# A nanobody interface with an actinomycete ABM domain

## The starting design and its pose

The starting design was a 120-residue nanobody, modelled against an ABM domain-containing protein from Actinomycetes and resting on it mainly through its third binding loop, CDR3.

Target sequence: MTTNQNTNQNTDGAGSDEPVALYGFLTPKDGHREQLRELLASLVEPSRSHRGSLVYRLQEQEDGRFFLYELWASRAELALHHGTAVLKDVLARLPEHLAGAPEAYEGRLVGE

Starting nanobody sequence: QLQLVESGGGLVQAGGSLRLSCTASGRTYTLGWFRQGPGKEREFVARISSDEGDTYYADSVKGRFTISRDNAKNTLYLQMNSLKSEDTAVYYCAATIWGNILREGFFFSWGKGTRVTVSS

Folding the sequences together gives this model.
Amino acid sequence: MTTNQNTNQNTDGAGSDEPVALYGFLTPKDGHREQLRELLASLVEPSRSHRGSLVYRLQEQEDGRFFLYELWASRAELALHHGTAVLKDVLARLPEHLAGAPEAYEGRLVGE
Amino acid sequence: QLQLVESGGGLVQAGGSLRLSCTASGRTYTLGWFRQGPGKEREFVARISSDEGDTYYADSVKGRFTISRDNAKNTLYLQMNSLKSEDTAVYYCAATIWGNILREGFFFSWGKGTRVTVSS
Repeated sequence: MTTNQNTNQNTDGAGSDEPVALYGFLTPKDGHREQLRELLASLVEPSRSHRGSLVYRLQEQEDGRFFLYELWASRAELALHHGTAVLKDVLARLPEHLAGAPEAYEGRLVGE
Repeated sequence: QLQLVESGGGLVQAGGSLRLSCTASGRTYTLGWFRQGPGKEREFVARISSDEGDTYYADSVKGRFTISRDNAKNTLYLQMNSLKSEDTAVYYCAATIWGNILREGFFFSWGKGTRVTVSS
């Protein structure tokens, strides 16, 4: 698991200017699928418009989960995104529609 | 709005104990403690799931610190035993939606911190 490398100065050094990918699945509570869909969908345009956003894909799965894939130009840009008021507001609302805390996984692009 | 306010910091002798509290109005979040020692980067200490059952600790505090929460009281705790001088830091409580993340950049809400000083 990752460490406390995103400080106020984002001093997670060697990797901070390298693109970072992350993905995860979000499972709605019973009866909350539409609410979760709408709330997650509201993130898409603001996130894609943010400096450093290279890919931001939200997919609804056949089993009702939502898959979110993000690619950011750097960890620094990702950290700035997480600090925006718009994202903080949405993140504060998400847990009431989730069946449990989602897991996020980070990756580095391989190949060209 | 999620608001996080720490308390309980103070001066304690090595080998002693101290209990930190954080008022955390959001019952549905993963909550955690981070700390920043003098001249150091802020580091992860412990986290606890929203249902109070899943805890995870940094190796440096495992066995000495216990994270807990009382969702009925909207309060997060950190019981710190067998304190060492290297535990001297400002301790912050923080919230995330993620269950498996220790990286501070994924914590979206932070308290202002409470200072713990461990004297020898």

All structures, and the effect of every sequence change, were computed rather than measured. Numbering is sequential along each chain and follows no antibody scheme.

Binder residues Y29, I97 and F108 covered a helical patch formed by target L91, A92, L94 and P95. Binder residues 98 to 101 ran along the target's P102–A104 loop, while binder G105 and F106 met target H82. Each round applied one or two swaps to the incumbent, the best design so far.

## The CDR1 and CDR3 contacts

In round 1, with Y29M and E104N in place, the binder was predicted to fall far short of the incumbent. Binder Y29 had rested against target A92 and P95 and hydrogen-bonded to the A92 backbone, whereas binder E104 only grazed target N8. Losing the tyrosine's ring and hydroxyl was a plausible cause, but the variant could not be placed reliably and neither swap was tested alone.

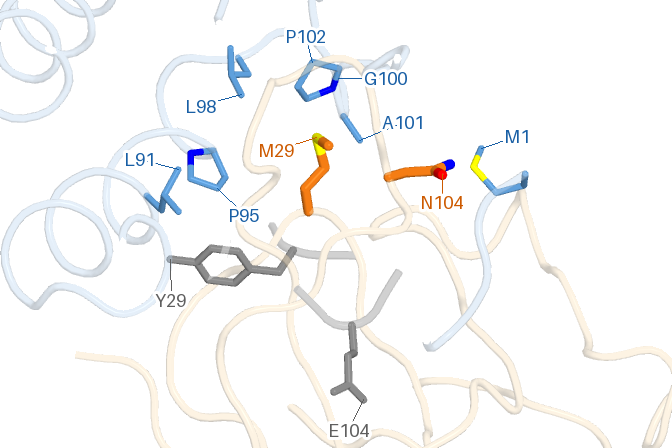
Y29M and E104N laid onto the earlier pose near target L91, P95 and P102, with old side chains gray, new ones orange and target residues blue. The close-ups each come from a single predicted structure, whose polar contacts are dashed; the text counts only contacts that most of the models share.

In the modelled complex of round 2, the I97F variant bound far less favorably than the incumbent. Binder I97 had nestled among target L91, L94, P95 and P102. Phenylalanine is also hydrophobic, yet it gave no dependable pose, suggesting that this site had little room for a rigid ring.

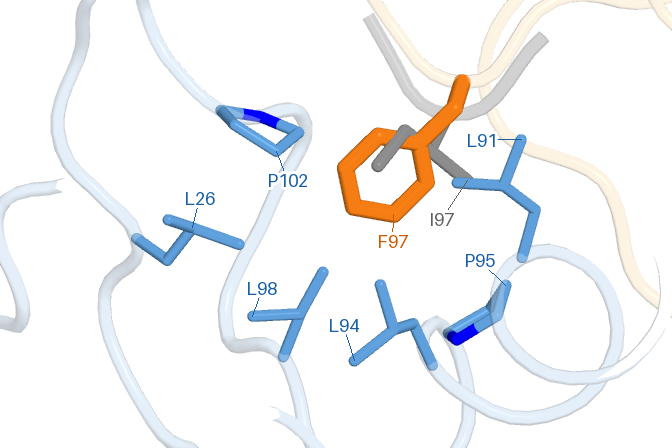
I97F among target L91, L94, P95 and P102.

The E104D variant of round 3 lost a great deal of predicted affinity. Aspartate kept the charge and shortened the side chain by one methylene, but the binder's position became uncertain. The glutamate's faint contact with target N8 did not explain so large an effect.

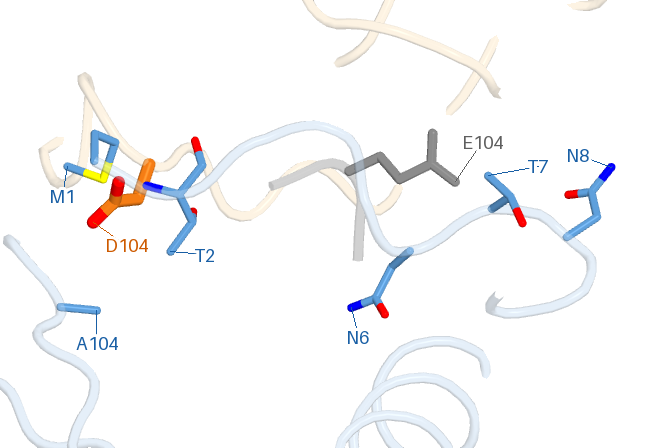
E104D laid onto the earlier pose near target N6, T7 and N8.

Swapping in T28I and R103L in round 4 left a weaker predicted binder, with no reliable pose. Binder T28 had only brushed target P95. Binder R103 had lain against the like-charged target R75 while forming a salt bridge with target E106. Leucine would remove both repulsion and attraction, perhaps at a net cost, though T28I may have contributed.

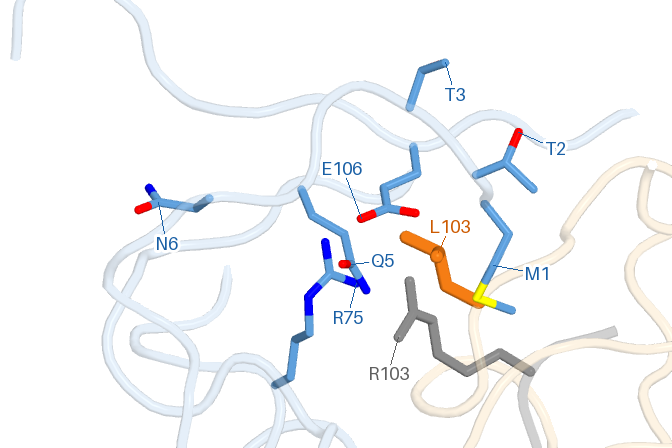
R103L near target R75 and E106.

What I97W produced in round 5 was much weaker predicted binding. No trustworthy arrangement replaced the isoleucine's fit against target L91, L94, P95 and P102. Together with I97F, this suggested that size and shape mattered here as well as hydrophobicity.

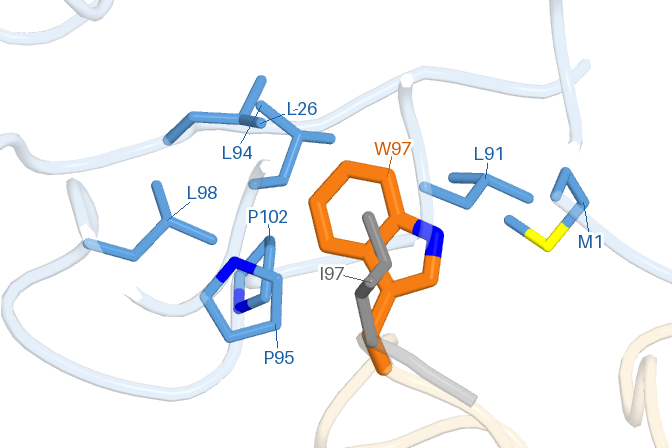
I97W among target L91, L94, P95 and P102.

When G105I was applied in round 6, modelled binding weakened sharply. The backbone of binder G105 had hydrogen-bonded to target H82, and the variant found no convincing pose. A bulky, β-branched side chain may have crowded the site or disfavored the loop shape needed for that bond.

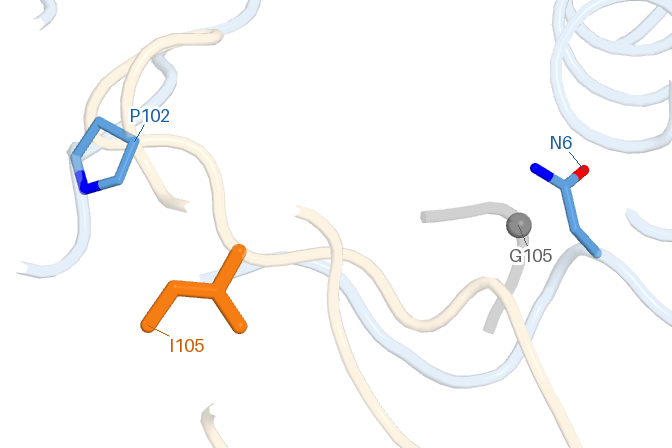
G105I laid onto the earlier pose, with target N6 and P102.

With W98Y and F106E in place in round 7, the binder was predicted to underperform the incumbent and could not be positioned with confidence. Binder W98 had covered target P102, E103 and A104, and binder F106 had met target L22, H82 and E106. A carboxylate would be poorly suited beside a leucine and another glutamate, although the two swaps' effects could not be separated.

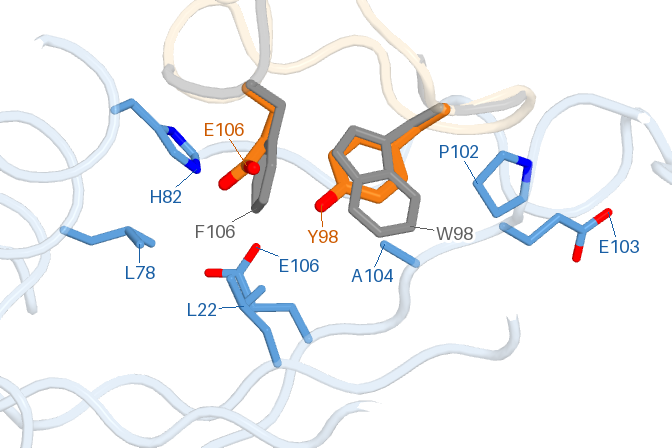
W98Y and F106E with target L22, H82, P102, E103, A104 and E106.

In simulations of the complex in round 8, the T28G variant was predicted to bind more favorably and became the incumbent. Binder residue 28 skimmed target P95 both before and after, but the overall pose moved. Glycine's small size or backbone freedom may have let the first binding loop, CDR1, settle better, since the local contact itself offered no explanation.

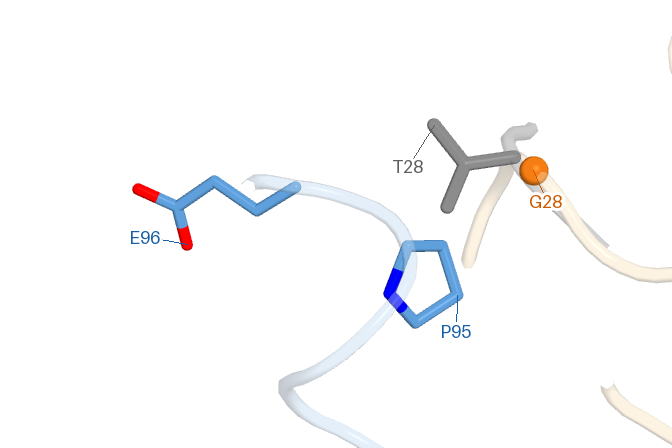
T28G beside target P95 and E96.

## CDR3 along the target's loop and helix

The W98E variant of round 9 suffered a large loss of predicted affinity. Glutamate still touched target P102 and A104, but neither it nor binder N100 stayed against target E103, and binder G99 lost its backbone hydrogen bond to target P102. Packing gained by binder I97 on target P102 and binder I101 on target E106 did not compensate. Repulsion from target E103 probably loosened the pairing of the two loops.

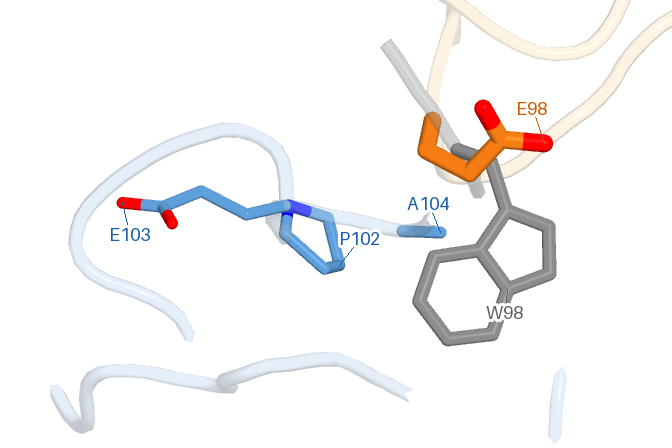
W98E against target P102, E103 and A104.

Swapping in I101F and L102P in round 10 left a predicted binder about as good as the incumbent, which was retained. Binder I101 had touched target A104, and binder L102 had lain along target N6, T7 and N8. Neither replacement held a persistent contact, so these interactions appeared dispensable.

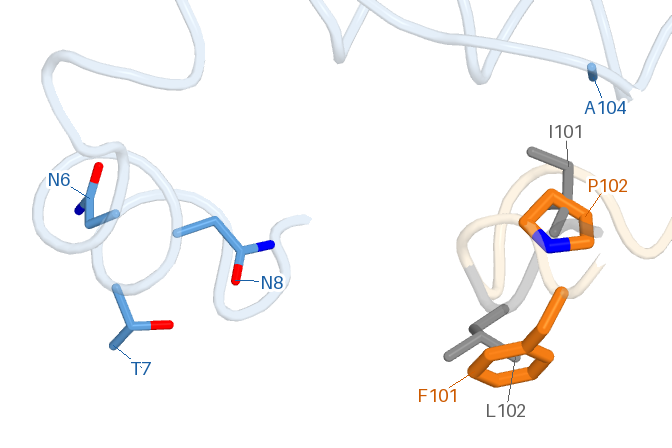
I101F and L102P near target N6, T7, N8 and A104.

In round 11, F108A produced weaker predicted binding. The binder's phenyl ring had spanned target K88, L91 and A92 on one face of a helix, whereas alanine scarcely reached target H82, K88 and L91. Binder L102 also left target N6. A methyl group presumably buried too little of the helix.

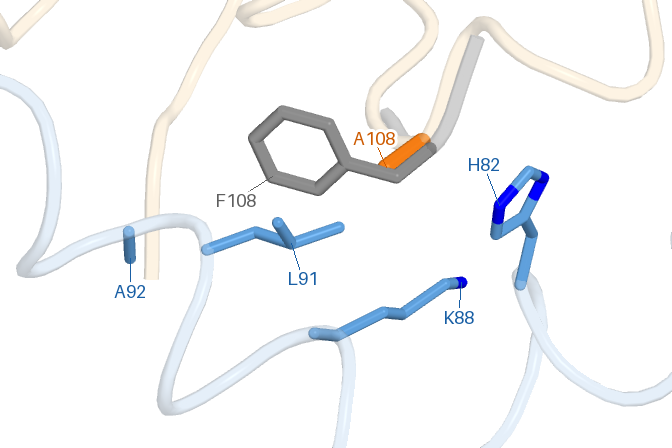
F108A facing target H82, K88, L91 and A92.

## CDR2 and the rim of the interface

When E52G and L102T were applied in round 12, predicted binding strengthened, and both swaps joined T28G in the incumbent. Binder residue 52, in CDR2, had no lasting target contact in either form. Binder T102 only brushed target T7 and N8, where leucine had packed, and binder Y56 gained contact with target Q5. Threonine may have suited this polar segment, or glycine may have relaxed CDR2, but neither effect was isolated.

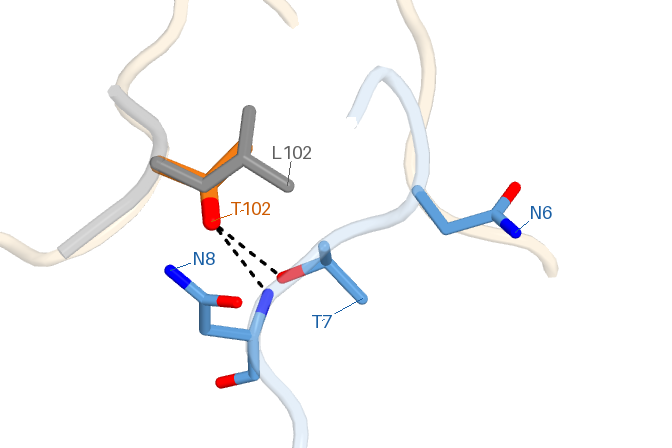
L102T beside target N6, T7 and N8.

With G28M and D54N in place in round 13, the binder was predicted to trail the incumbent. Methionine lay against target P95 and E96, while binder residue 54 still made no steady contact. Binder R47 gained a hydrogen bond to target N6, and binder Y56 left target Q5. The result fitted a preference for a small residue at binder position 28, though D54N could also have been responsible.

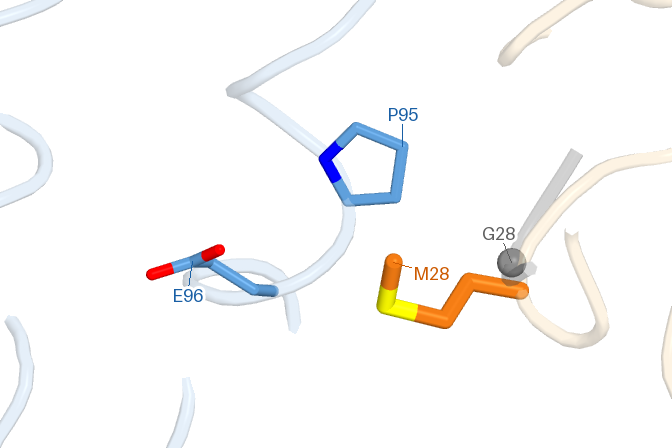
G28M beside target P95 and E96.

In the simulated complex of round 14, the variant carrying I97V and G99K was predicted to bind about as favorably as the incumbent and was not kept. Valine held target L91 and L94 but gave up P95 and P102. Lysine preserved the backbone hydrogen bond with target P102 and added packing on target A101 and E103. As the pose adjusted, binder Y29 hydrogen-bonded to the target L91 backbone, binder W98 reached target L22, and binder Y56 left target Q5. Gains and losses may have cancelled.

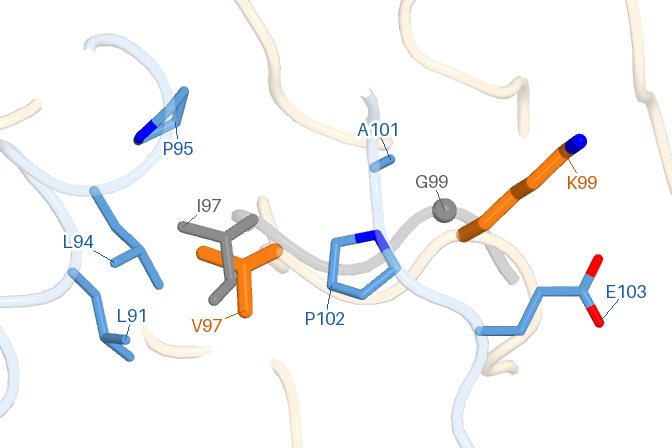
I97V and G99K with target L91, L94, P95, A101, P102 and E103.

The Y56R variant of round 15 roughly kept its predicted affinity, and the incumbent stood. The binder's tyrosine had leaned on target Q5 and T7, whereas arginine found no regular partner. As in round 10, packing against the target's N-terminal segment seemed to count for little.

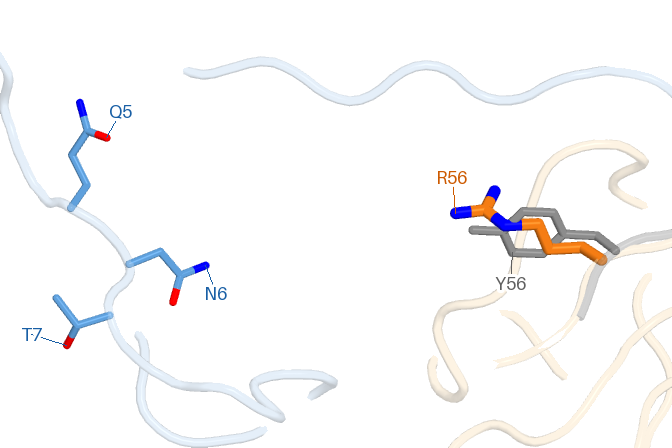
Y56R near target Q5, N6 and T7.

## The two flanks of CDR3

Swapping in N100Y in round 16 left a far weaker predicted binder. Binder N100 had packed against target E103 and hydrogen-bonded to the backbone of target A104. Tyrosine kept only the packing, the pose changed, and binder Y56 lost target Q5. The short amide probably met the target backbone at a distance that a long aromatic side chain could not reproduce.

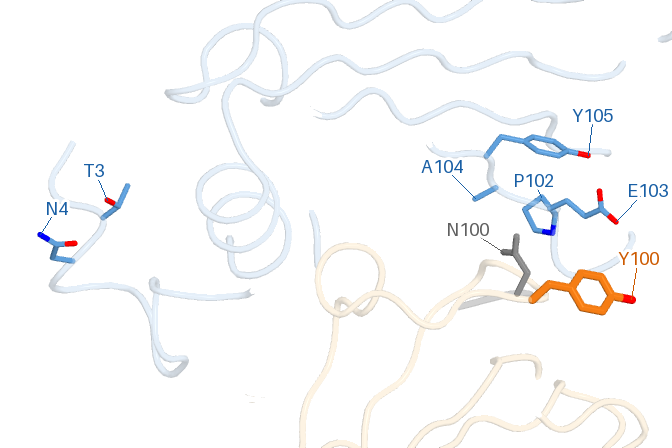
N100Y beside target E103, A104 and Y105.

What W98I and G105D produced in round 17 was much tighter predicted binding, and both were carried into the incumbent. Binder I98 stayed against target E103 and A104 while releasing P102. Binder D105 kept the backbone hydrogen bond to target H82, added a side-chain hydrogen bond to it, and packed against target A79. Binder Y56 lost target Q5, and binder R103 lost its salt bridge with target E106.

Aspartate can accept a hydrogen bond from histidine, as the isoleucine side chain of round 6 could not, which may explain the contrast at binder position 105. The gain nevertheless belonged to the pair, since neither swap was tried alone.

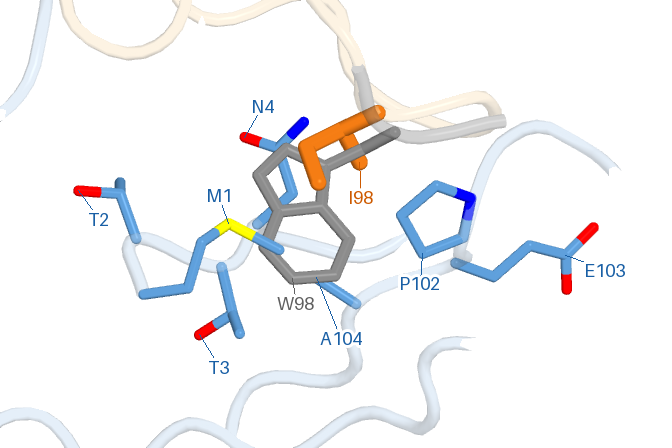
W98I beside target P102, E103 and A104.

When F108D was applied in round 18, computed binding weakened greatly. Aspartate retained target L91 but lost K88 and A92. In the altered pose, binder Y29 no longer packed against target A92, and binder D105 traded its side-chain bond to target H82 for a salt bridge with target R75. Like alanine, aspartate removed the ring, and its charge beside a nonpolar patch probably added a further penalty.

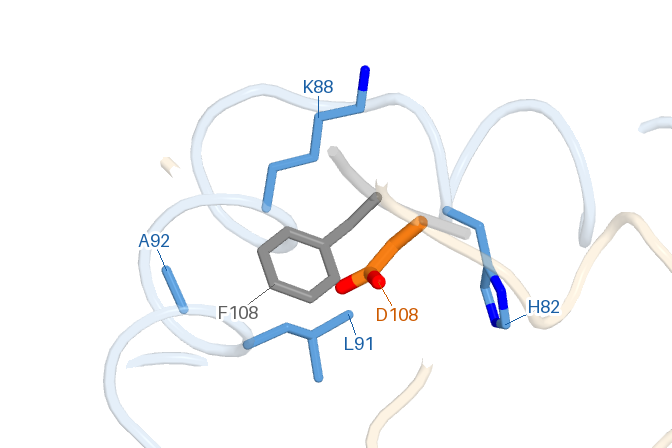
F108D facing target H82, K88, L91 and A92.

With N100S and F106L in place in round 19, the binder was predicted to perform far below the incumbent. Binder L106 still met target L22 and H82, but binder S100 lost the asparagine's hold on target E103 and A104. The pose moved, separating binder I97 from target L94 and breaking both the binder G99 bond to target P102 and the binder D105 side-chain bond to target H82. Binder R103 regained its salt bridge with target E106. Serine may have been too short to anchor the loop, although F106L could not be excluded as a cause.

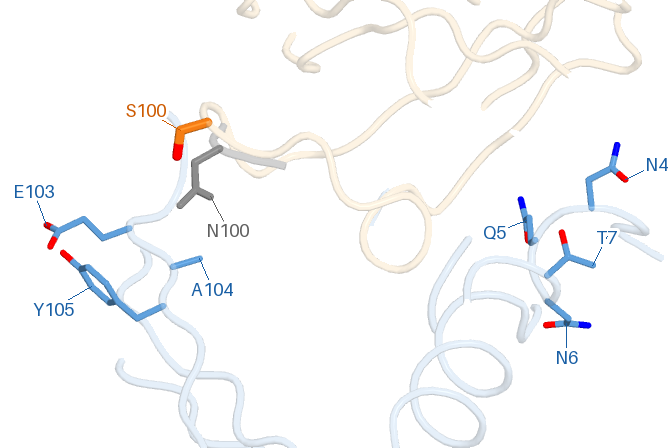
N100S near target E103, A104 and Y105.

## The interface as a whole

The best design was the variant of round 17, carrying T28G, E52G, W98I, L102T and G105D. Its interface was modelled with confidence, and it was predicted to bind far better than the starting design.

Final nanobody sequence: QLQLVESGGGLVQAGGSLRLSCTASGRGYTLGWFRQGPGKEREFVARISSDGGDTYYADSVKGRFTISRDNAKNTLYLQMNSLKSEDTAVYYCAATIIGNITREDFFFSWGKGTRVTVSS

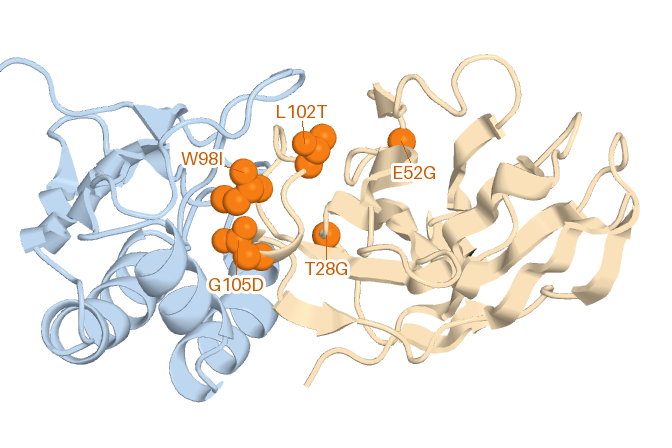
The whole final complex, with the target pale blue, the binder pale orange and side chains that differ from the start as orange spheres.

The predictions favored well-fitted hydrophobic cover for the target's helical K88–P95 surface, supplied by binder Y29, I97 and F108. Binder position 97 suited a branched aliphatic residue, with valine tolerated alongside G99K, and position 108 suited phenylalanine. Nearby, glycine was the best residue tried at binder position 28.

Along the target's P102–A104 loop, the favored binder had an uncharged, hydrophobic residue at 98, a backbone hydrogen bond from 99, and asparagine at 100. Around target H82, it paired a hydrogen-bonding D105, tested only together with I98, with a nonpolar F106 that also reached target L22. Contacts from binder positions 56, 101 and 102 appeared more expendable.

In the binder, the predictions argued against aromatic residues at 97, acidic residues at 98 or 108, alanine at 108, isoleucine at 105 and replacing N100. They also favored retaining E104, for reasons its contacts did not reveal. A salt bridge gained elsewhere did not rescue variants that had lost the central packing and hydrogen bonds.